Reading a minibinder's interface with a bacterial aldolase

The target is an aldolase from Pseudomonadota, and the chain used here may be one domain of it.

Target sequence: MAQTGSQAQGAKPAGMSDAEWSARIDLAAAHRLADMFGWTNLVYNHITLRVPGESNCFLLKPNDELFNEVTASSLVKLDLDGKVQDGSRSVNVAGFNIHTAVLAARPEINCSIHVHTKAGMAISALDVAVLPLTQGSMRFYNRIAYHDYYGISDKDAERAQIAADIGSMKAMILRNHGLLTCAPGIGEAMMSMKYLIDSCEVQLAVQASGAPLRLPPPDICELAAKQWDNHDKRGNVAEWAALMRMADAFDPTFRR

Starting minibinder, 64 residues: MSDDDTVAGLTPAQRARLQAYERRNMKKDSRKYLREVEADEPGMSPESRREVIQALKEKLEQLS

Predicted structure:
Amino acid sequence: MAQTGSQAQGAKPAGMSDAEWSARIDLAAAHRLADMFGWTNLVYNHITLRVPGESNCFLLKPNDELFNEVTASSLVKLDLDGKVQDGSRSVNVAGFNIHTAVLAARPEINCSIHVHTKAGMAISALDVAVLPLTQGSMRFYNRIAYHDYYGISDKDAERAQIAADIGSMKAMILRNHGLLTCAPGIGEAMMSMKYLIDSCEVQLAVQASGAPLRLPPPDICELAAKQWDNHDKRGNVAEWAALMRMADAFDPTFRR
Amino acid sequence: MSDDDTVAGLTPAQRARLQAYERRNMKKDSRKYLREVEADEPGMSPESRREVIQALKEKLEQLS
């Protein structure tokens, strides 16, 4: 098989840094993976990634693309005020406040993911916290925030409320809305979202039974959560490499 | 109440303990983050920084 892999790689545009091009490839892969995992809703939902070396800029899917159509070259660069920096393609500004609130308030955070999965929306509509029900759910023990649904009255005030509500955390339930994860790197943000979605699914199933819950003691929950913290400090390099192999095996055109 | 008055699989004691622990953790995180925003230059505009500080102070008051 001649030229395996090389046909999928697009040429980096003239004048773009290698770091930005690599970030575009990563973010395009994340969109393909989100589609493969069933996190999408047509052209809606967002995954954002800060542009390396340009702390006031981030990348976003163009408005008219599906997640399975995103490529490294099709992503749009915006500043944190929402001004497009590299062309005339439009973006969907719905949910913009959520991502810019996090990116502007937390300079160490480079990736933000917001999705409307059914289980996540369901948990967001219940008067309940994410519970430490399983090994995977314990990663969110005392490590998840909540943001009330306010309606739209003042976008700057909403961003400030989102920033205050998430604080220093990396996961949030947007009440009556959906889920958010954020992290210094795209691999950690993606893995956190996978576990958060799974946690919501398990919790719905368990609570639907109506049976009394068997919860671990608080000190065990905190121990498990710290073990996840230490795992994530290693950057999720192996997990992201595996996810990239999945994206390449499915459709390597995201690299274009 | 003969059946522990559970709600969504949580007893009143379990629910109260989880809520108290969560409230205490949110206060601790918000105080830590407020100090960081007041002391640091995180790339926010001065106006946005003031708004985030105000929102954090309001959150801390609600959690008291």

The site on the target combines helical surface, around Ala104, Ala160 to Asp165 and Gln207, with loops that carry Tyr141, Asn142, Gly167 to Met169 and Leu213. All structures and binding outcomes here are computed, not measured. Each candidate is compared with the working design, the best sequence up to that point.

1. Problem: In what direction, if any, would p.Leu10Pro move predicted binding? Solution: Downward. Leu10, in a binder loop, rests against target Leu213, whereas the proline variant has no reliably modelled placement. Proline shortens the hydrophobic reach and restricts the backbone, and either effect could explain the decline.

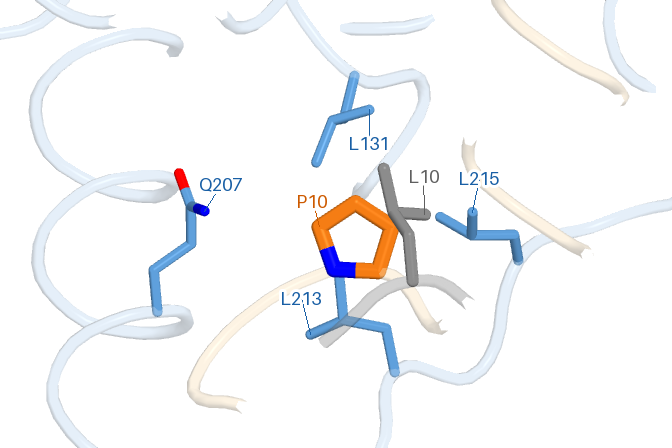
The p.Leu10Pro substitution, with the old side chain gray, the new one orange, and target Leu131, Gln207, Leu213 and Leu215 blue. Dashes in these pictures mark polar contacts in a single prediction; a bond that most other predictions lack is treated as absent in the text.

2. Problem: Is predicted binding preserved in the p.Ala8Gly variant? Solution: Preserved and improved, so Gly8 enters the working design. This loop position makes a backbone hydrogen bond to target Gln207 before and after. The contacts do not explain the gain, though glycine's flexibility may help the loop settle.

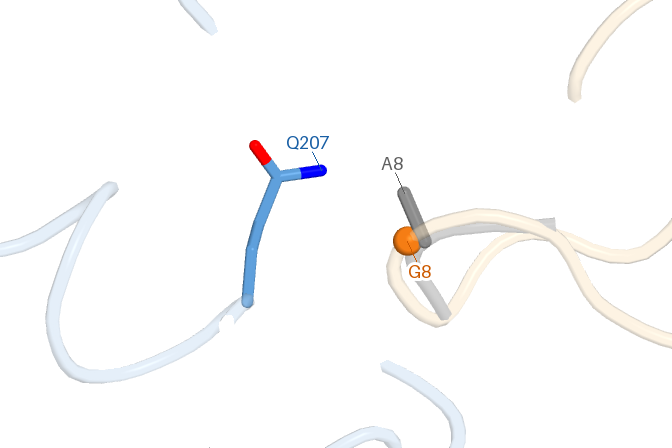
The p.Ala8Gly substitution beside target Gln207.

3. Problem: Assume p.Ser48Thr is introduced. Is binding predicted to drop? Solution: No, it is predicted to rise, and Thr48 is kept. Ser48, in the binder's second helix, has no steady partner, while threonine meets target Ala104, plausibly through its added methyl group. Elsewhere, binder Glu22 gains a salt bridge to target Arg175, and binder Val52 leaves target Ala163.

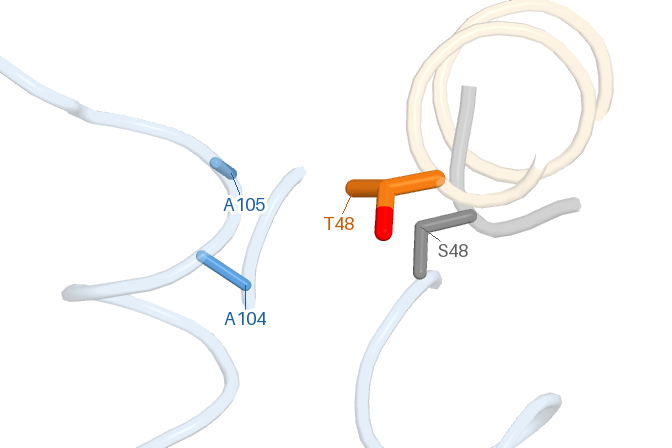
The p.Ser48Thr substitution with target Ala104 and Ala105.

4. Problem: Does p.Ser30Leu leave binding unchanged? Solution: No, predicted binding falls sharply. Either residue at this first-helix position only grazes target Ala164, so leucine's bulk adds little packing. Binder Asn25 gains a hydrogen bond to target Asn142, but binder Lys59 loses its bond to the backbone of target Asp165, and binder Glu22 loses its salt bridge. The larger side chain may shift how the binder sits.

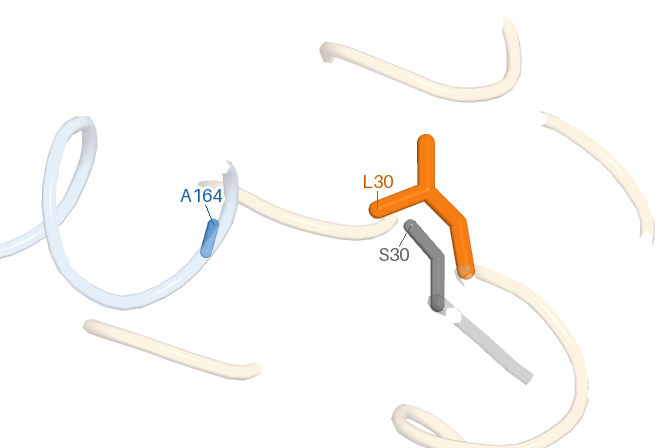
The p.Ser30Leu substitution near target Ala164.

5. Problem: Which direction does predicted binding move with p.Tyr33His? Solution: Steeply downward. Tyr33, in the binder's first helix, hydrogen-bonds to the backbone of target Ala105 and lies against target Arg106, Gly167 and Ser168. Histidine keeps only the Gly167 contact, and binder Glu22 loses its bridge. The smaller, more polar ring probably cannot cover this patch.

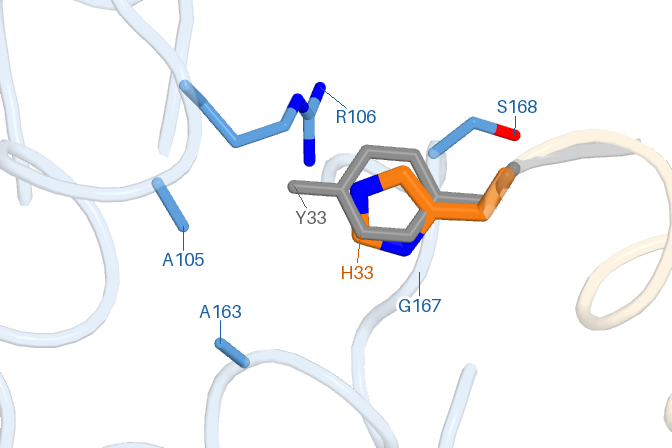
The p.Tyr33His substitution among target Ala105, Arg106, Gly167 and Ser168.

6. Problem: Does p.Met44Leu compromise binding relative to the working design? Solution: Yes, it is predicted to. Met44, in the loop between the binder's helices, touches target Ala105. Leucine keeps that contact and adds target Pro107, while the bridge from binder Glu22 disappears. Flexible methionine may fit this surface better than a branched side chain.

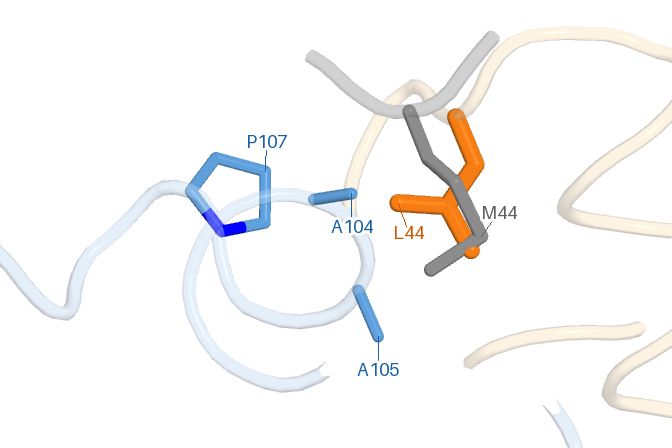
The p.Met44Leu substitution with target Ala104, Ala105 and Pro107.

7. Problem: In what direction, if any, would p.Lys59Gly move predicted binding? Solution: Far downward. From the binder's second helix, Lys59 hydrogen-bonds to the backbone of target Ala164 and Asp165. The glycine variant yields no trustworthy complex. Losing the amino group that serves those backbone oxygens is a likely cause, and glycine may also loosen the helix.

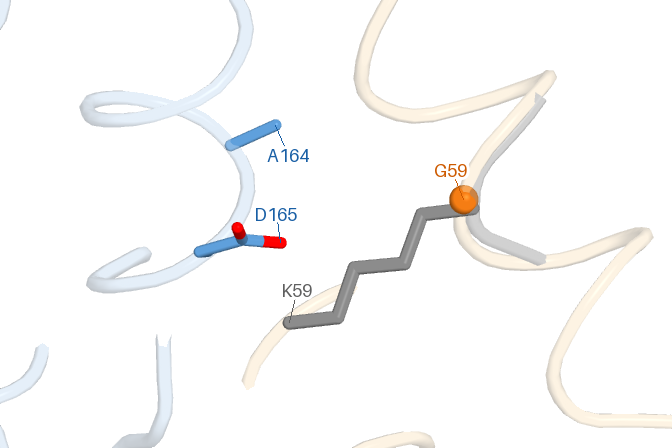
The p.Lys59Gly variant laid onto the earlier design's pose, beside target Ala164 and Asp165.

8. Problem: Is predicted binding preserved in the p.Tyr21Lys variant? Solution: No, it is reduced. In the working design, first-helix Tyr21 leans on target Pro218. Lysine instead contacts target Tyr141 and hydrogen-bonds to target Asn142. Aromatic rings pair well with proline, and the new contacts of a flexible, charged chain apparently do not make up for that loss.

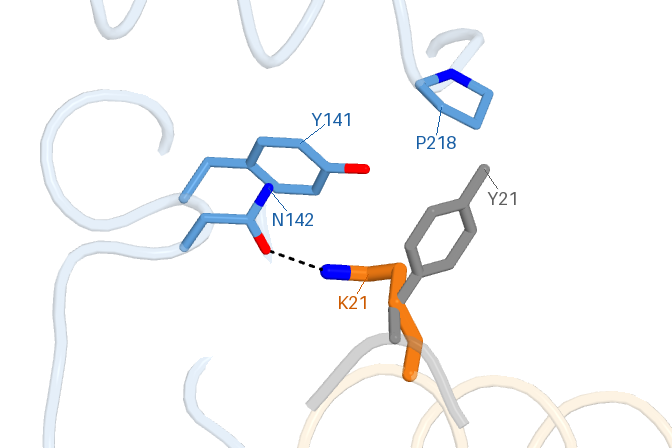
The p.Tyr21Lys substitution with target Tyr141, Asn142 and Pro218.

9. Problem: Assume p.Ala55Leu is introduced. Is binding predicted to drop? Solution: Yes, it is. Ala55, in the binder's second helix, sits against target Ala160, and leucine extends to target Gln161 and Ala164 too. Binder Thr48, Glu51 and Val52 also meet target Ala160, but binder Glu22 parts from target Tyr146 and Arg175. Extra bulk between the facing helices may tilt the binder, adding local contacts at the expense of overall fit.

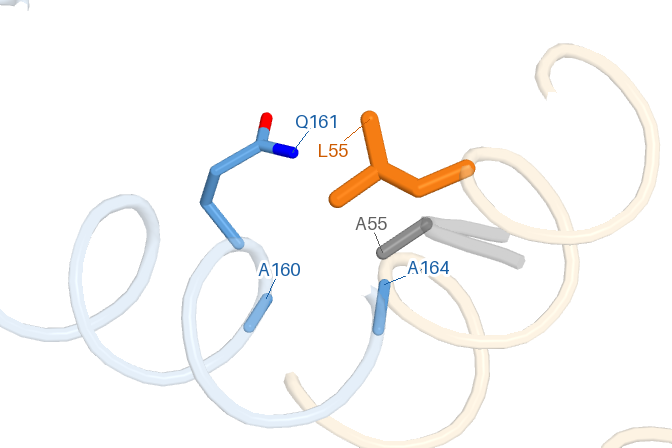
The p.Ala55Leu substitution facing target Ala160, Gln161 and Ala164.

10. Problem: Does p.Lys59Leu leave binding unchanged? Solution: No, predicted binding goes down a long way, and the variant cannot be placed with confidence. Leucine suits a helix but cannot make lysine's hydrogen bonds to target Ala164 and Asp165. Helix loosening alone therefore seems unlikely to explain the glycine result.

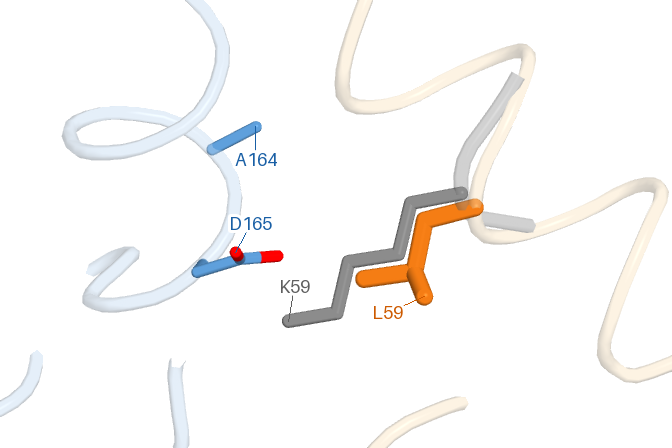
The p.Lys59Leu variant overlaid on the earlier design's pose, with target Ala164 and Asp165.

11. Problem: Which direction does predicted binding move with p.Lys59Phe? Solution: Sharply downward, again without a dependable bound structure. Phenylalanine is large, but its ring offers no hydrogen bond donor to target Ala164 or Asp165. Tiny, aliphatic and aromatic replacements all fare badly, which points to lysine's charged tip as the feature that matters.

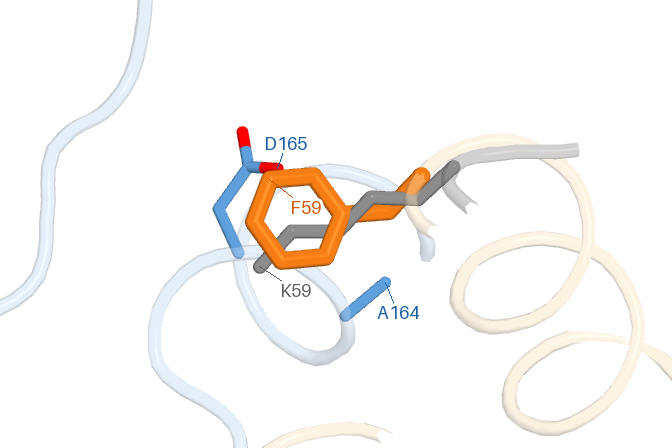
The p.Lys59Phe variant superimposed on the earlier design's pose, near target Ala164 and Asp165.

12. Problem: Does p.Gly9Met compromise binding relative to the working design? Solution: Yes, the predicted loss is large. Binder Gly9 forms a backbone-to-backbone hydrogen bond with target Leu213, and with methionine the binder's placement becomes uncertain. Such close pairing of loops may leave no room for a side chain, or require backbone angles that favor glycine.

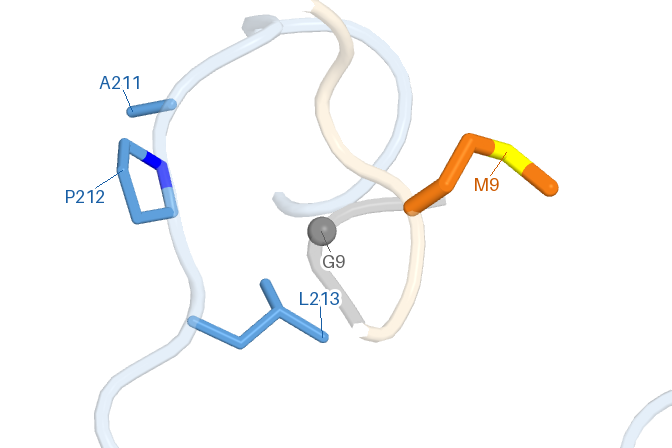
The p.Gly9Met substitution alongside target Ala211, Pro212 and Leu213.

13. Problem: In what direction, if any, would p.Gly8Tyr move predicted binding? Solution: It stays about where it is, and Gly8 remains. The backbone hydrogen bond to target Gln207 persists, binder Thr6 picks up target Pro212, and binder Glu22 loses its bridge. A backbone contact can tolerate varied side chains, although that does not explain why tyrosine matches glycine while alanine trails it.

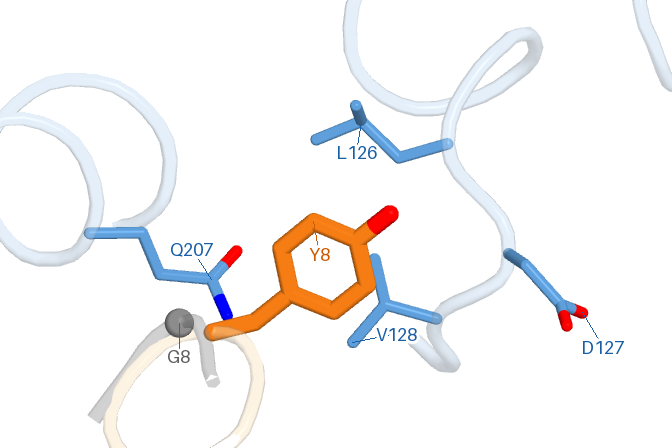
The p.Gly8Tyr substitution with target Leu126, Asp127, Val128 and Gln207.

14. Problem: Is predicted binding preserved in the p.Asp29Arg variant? Solution: Preserved and improved, so Arg29 joins the working design. Asp29, in the binder's first helix, hydrogen-bonds to target Ser168 and touches target Met169; arginine keeps only the latter contact. Binder Tyr21 and Asn25 gain hydrogen bonds to target Tyr141 and Asn142, respectively. Meanwhile, binder Tyr33 releases target Ala105 and Arg106, and binder Glu22 loses its bridge. The helix may be settling into a better position, though these mixed changes identify no single cause.

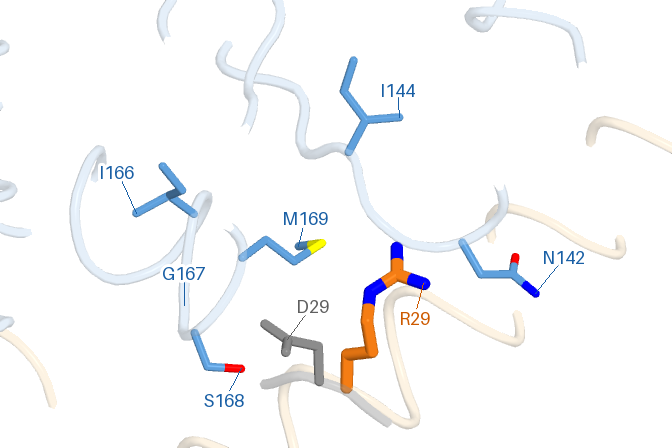
The p.Asp29Arg substitution among target Asn142, Ile144, Ser168 and Met169.

15. Problem: Assume p.Ala55Phe is introduced. Is binding predicted to drop? Solution: Yes, and heavily. Where alanine meets only target Ala160, phenylalanine also reaches target Ala157 and Gln161, and binder Val52 gains target Ala160 and Ala164. As with leucine, broader contact accompanies a poorer result, suggesting that these helices fit best around a small residue.

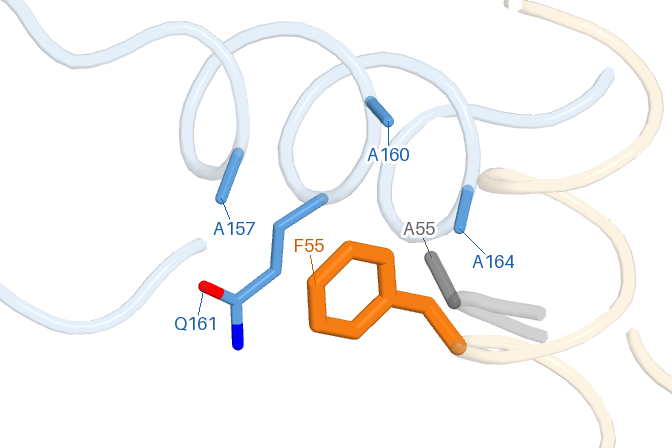
The p.Ala55Phe substitution facing target Ala157, Ala160, Gln161 and Ala164.

16. Problem: With binder Arg29 now in place, does p.Tyr33His leave binding unchanged? Solution: No, predicted binding again falls steeply. Tyrosine here rests on target Gly167 and Ser168, and histidine retains just Gly167. Since the hydrogen bond to target Ala105 is already absent, reduced coverage by the ring is the likelier explanation for both histidine candidates.

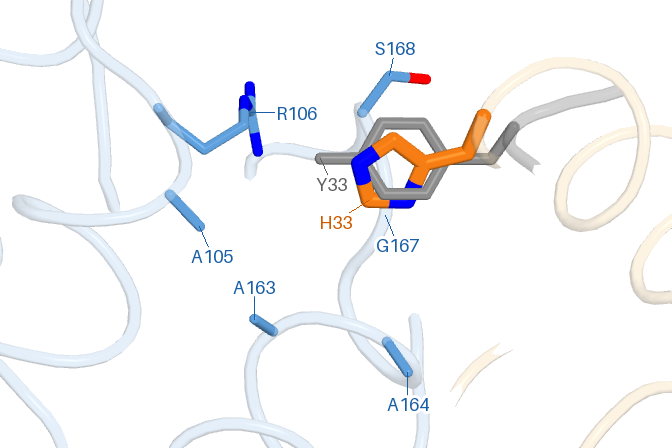
The p.Tyr33His substitution with target Ala105, Arg106, Ala163, Ala164, Gly167 and Ser168.

17. Problem: Which direction does predicted binding move with p.Asn25Ile? Solution: It stays roughly flat, and Asn25 is retained. This first-helix asparagine hydrogen-bonds to target Asn142, which nonpolar isoleucine only brushes. Binder Arg29 gains hydrogen bonds to the backbone of target Asn142 and Ile144, possibly compensating.

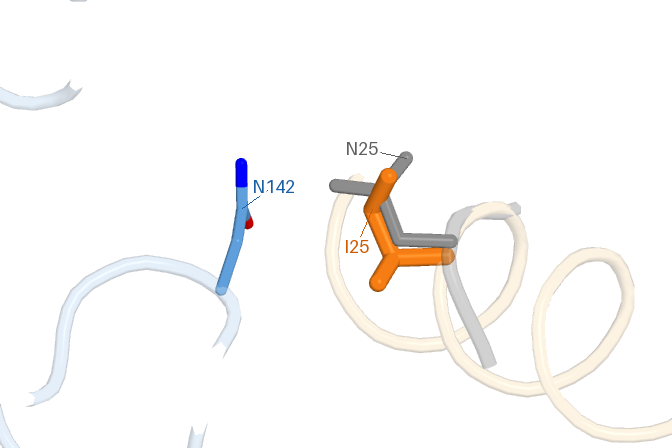
The p.Asn25Ile substitution beside target Asn142.

The best design of the series is p.Ala8Gly/p.Asp29Arg/p.Ser48Thr. It has a confidently modelled interface and is predicted to bind far better than the start.

Final sequence: MSDDDTVGGLTPAQRARLQAYERRNMKKRSRKYLREVEADEPGMSPETRREVIQALKEKLEQLS

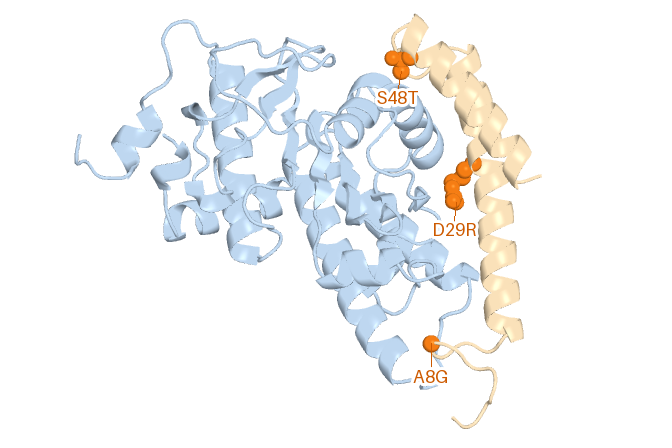
The whole final complex, with the target pale blue, the binder pale orange and the side chains that differ from the start as orange spheres.

Against this target, the predictions favor a binder loop that binds closely through its backbone: Gly8 at target Gln207, and Gly9 at target Leu213, with hydrophobic Leu10 alongside. Binder position 8 also accepts tyrosine. In the binder's first helix, they favor aromatic Tyr21 by target Tyr141 and Asn142, long Arg29 against target Met169, and the broad ring of Tyr33 over target Gly167 and Ser168. Position 25 takes asparagine or isoleucine.

Farther along the binder, flexible Met44 and compact Thr48 both end up against target Ala105. Small Ala55 fits target Ala160, while binder Leu56, never varied, covers target Ala164. Binder Lys59 supplies a positive charge, forming a salt bridge with target Asp165 in the final model.

The predictions argue against bulk at binder positions 9, 30 and 55, proline at 10, lysine at 21, histidine at 33, leucine at 44, and glycine or hydrophobic residues at 59. Overall, they favor a close fit with well-placed polar groups over simply adding hydrophobic contact.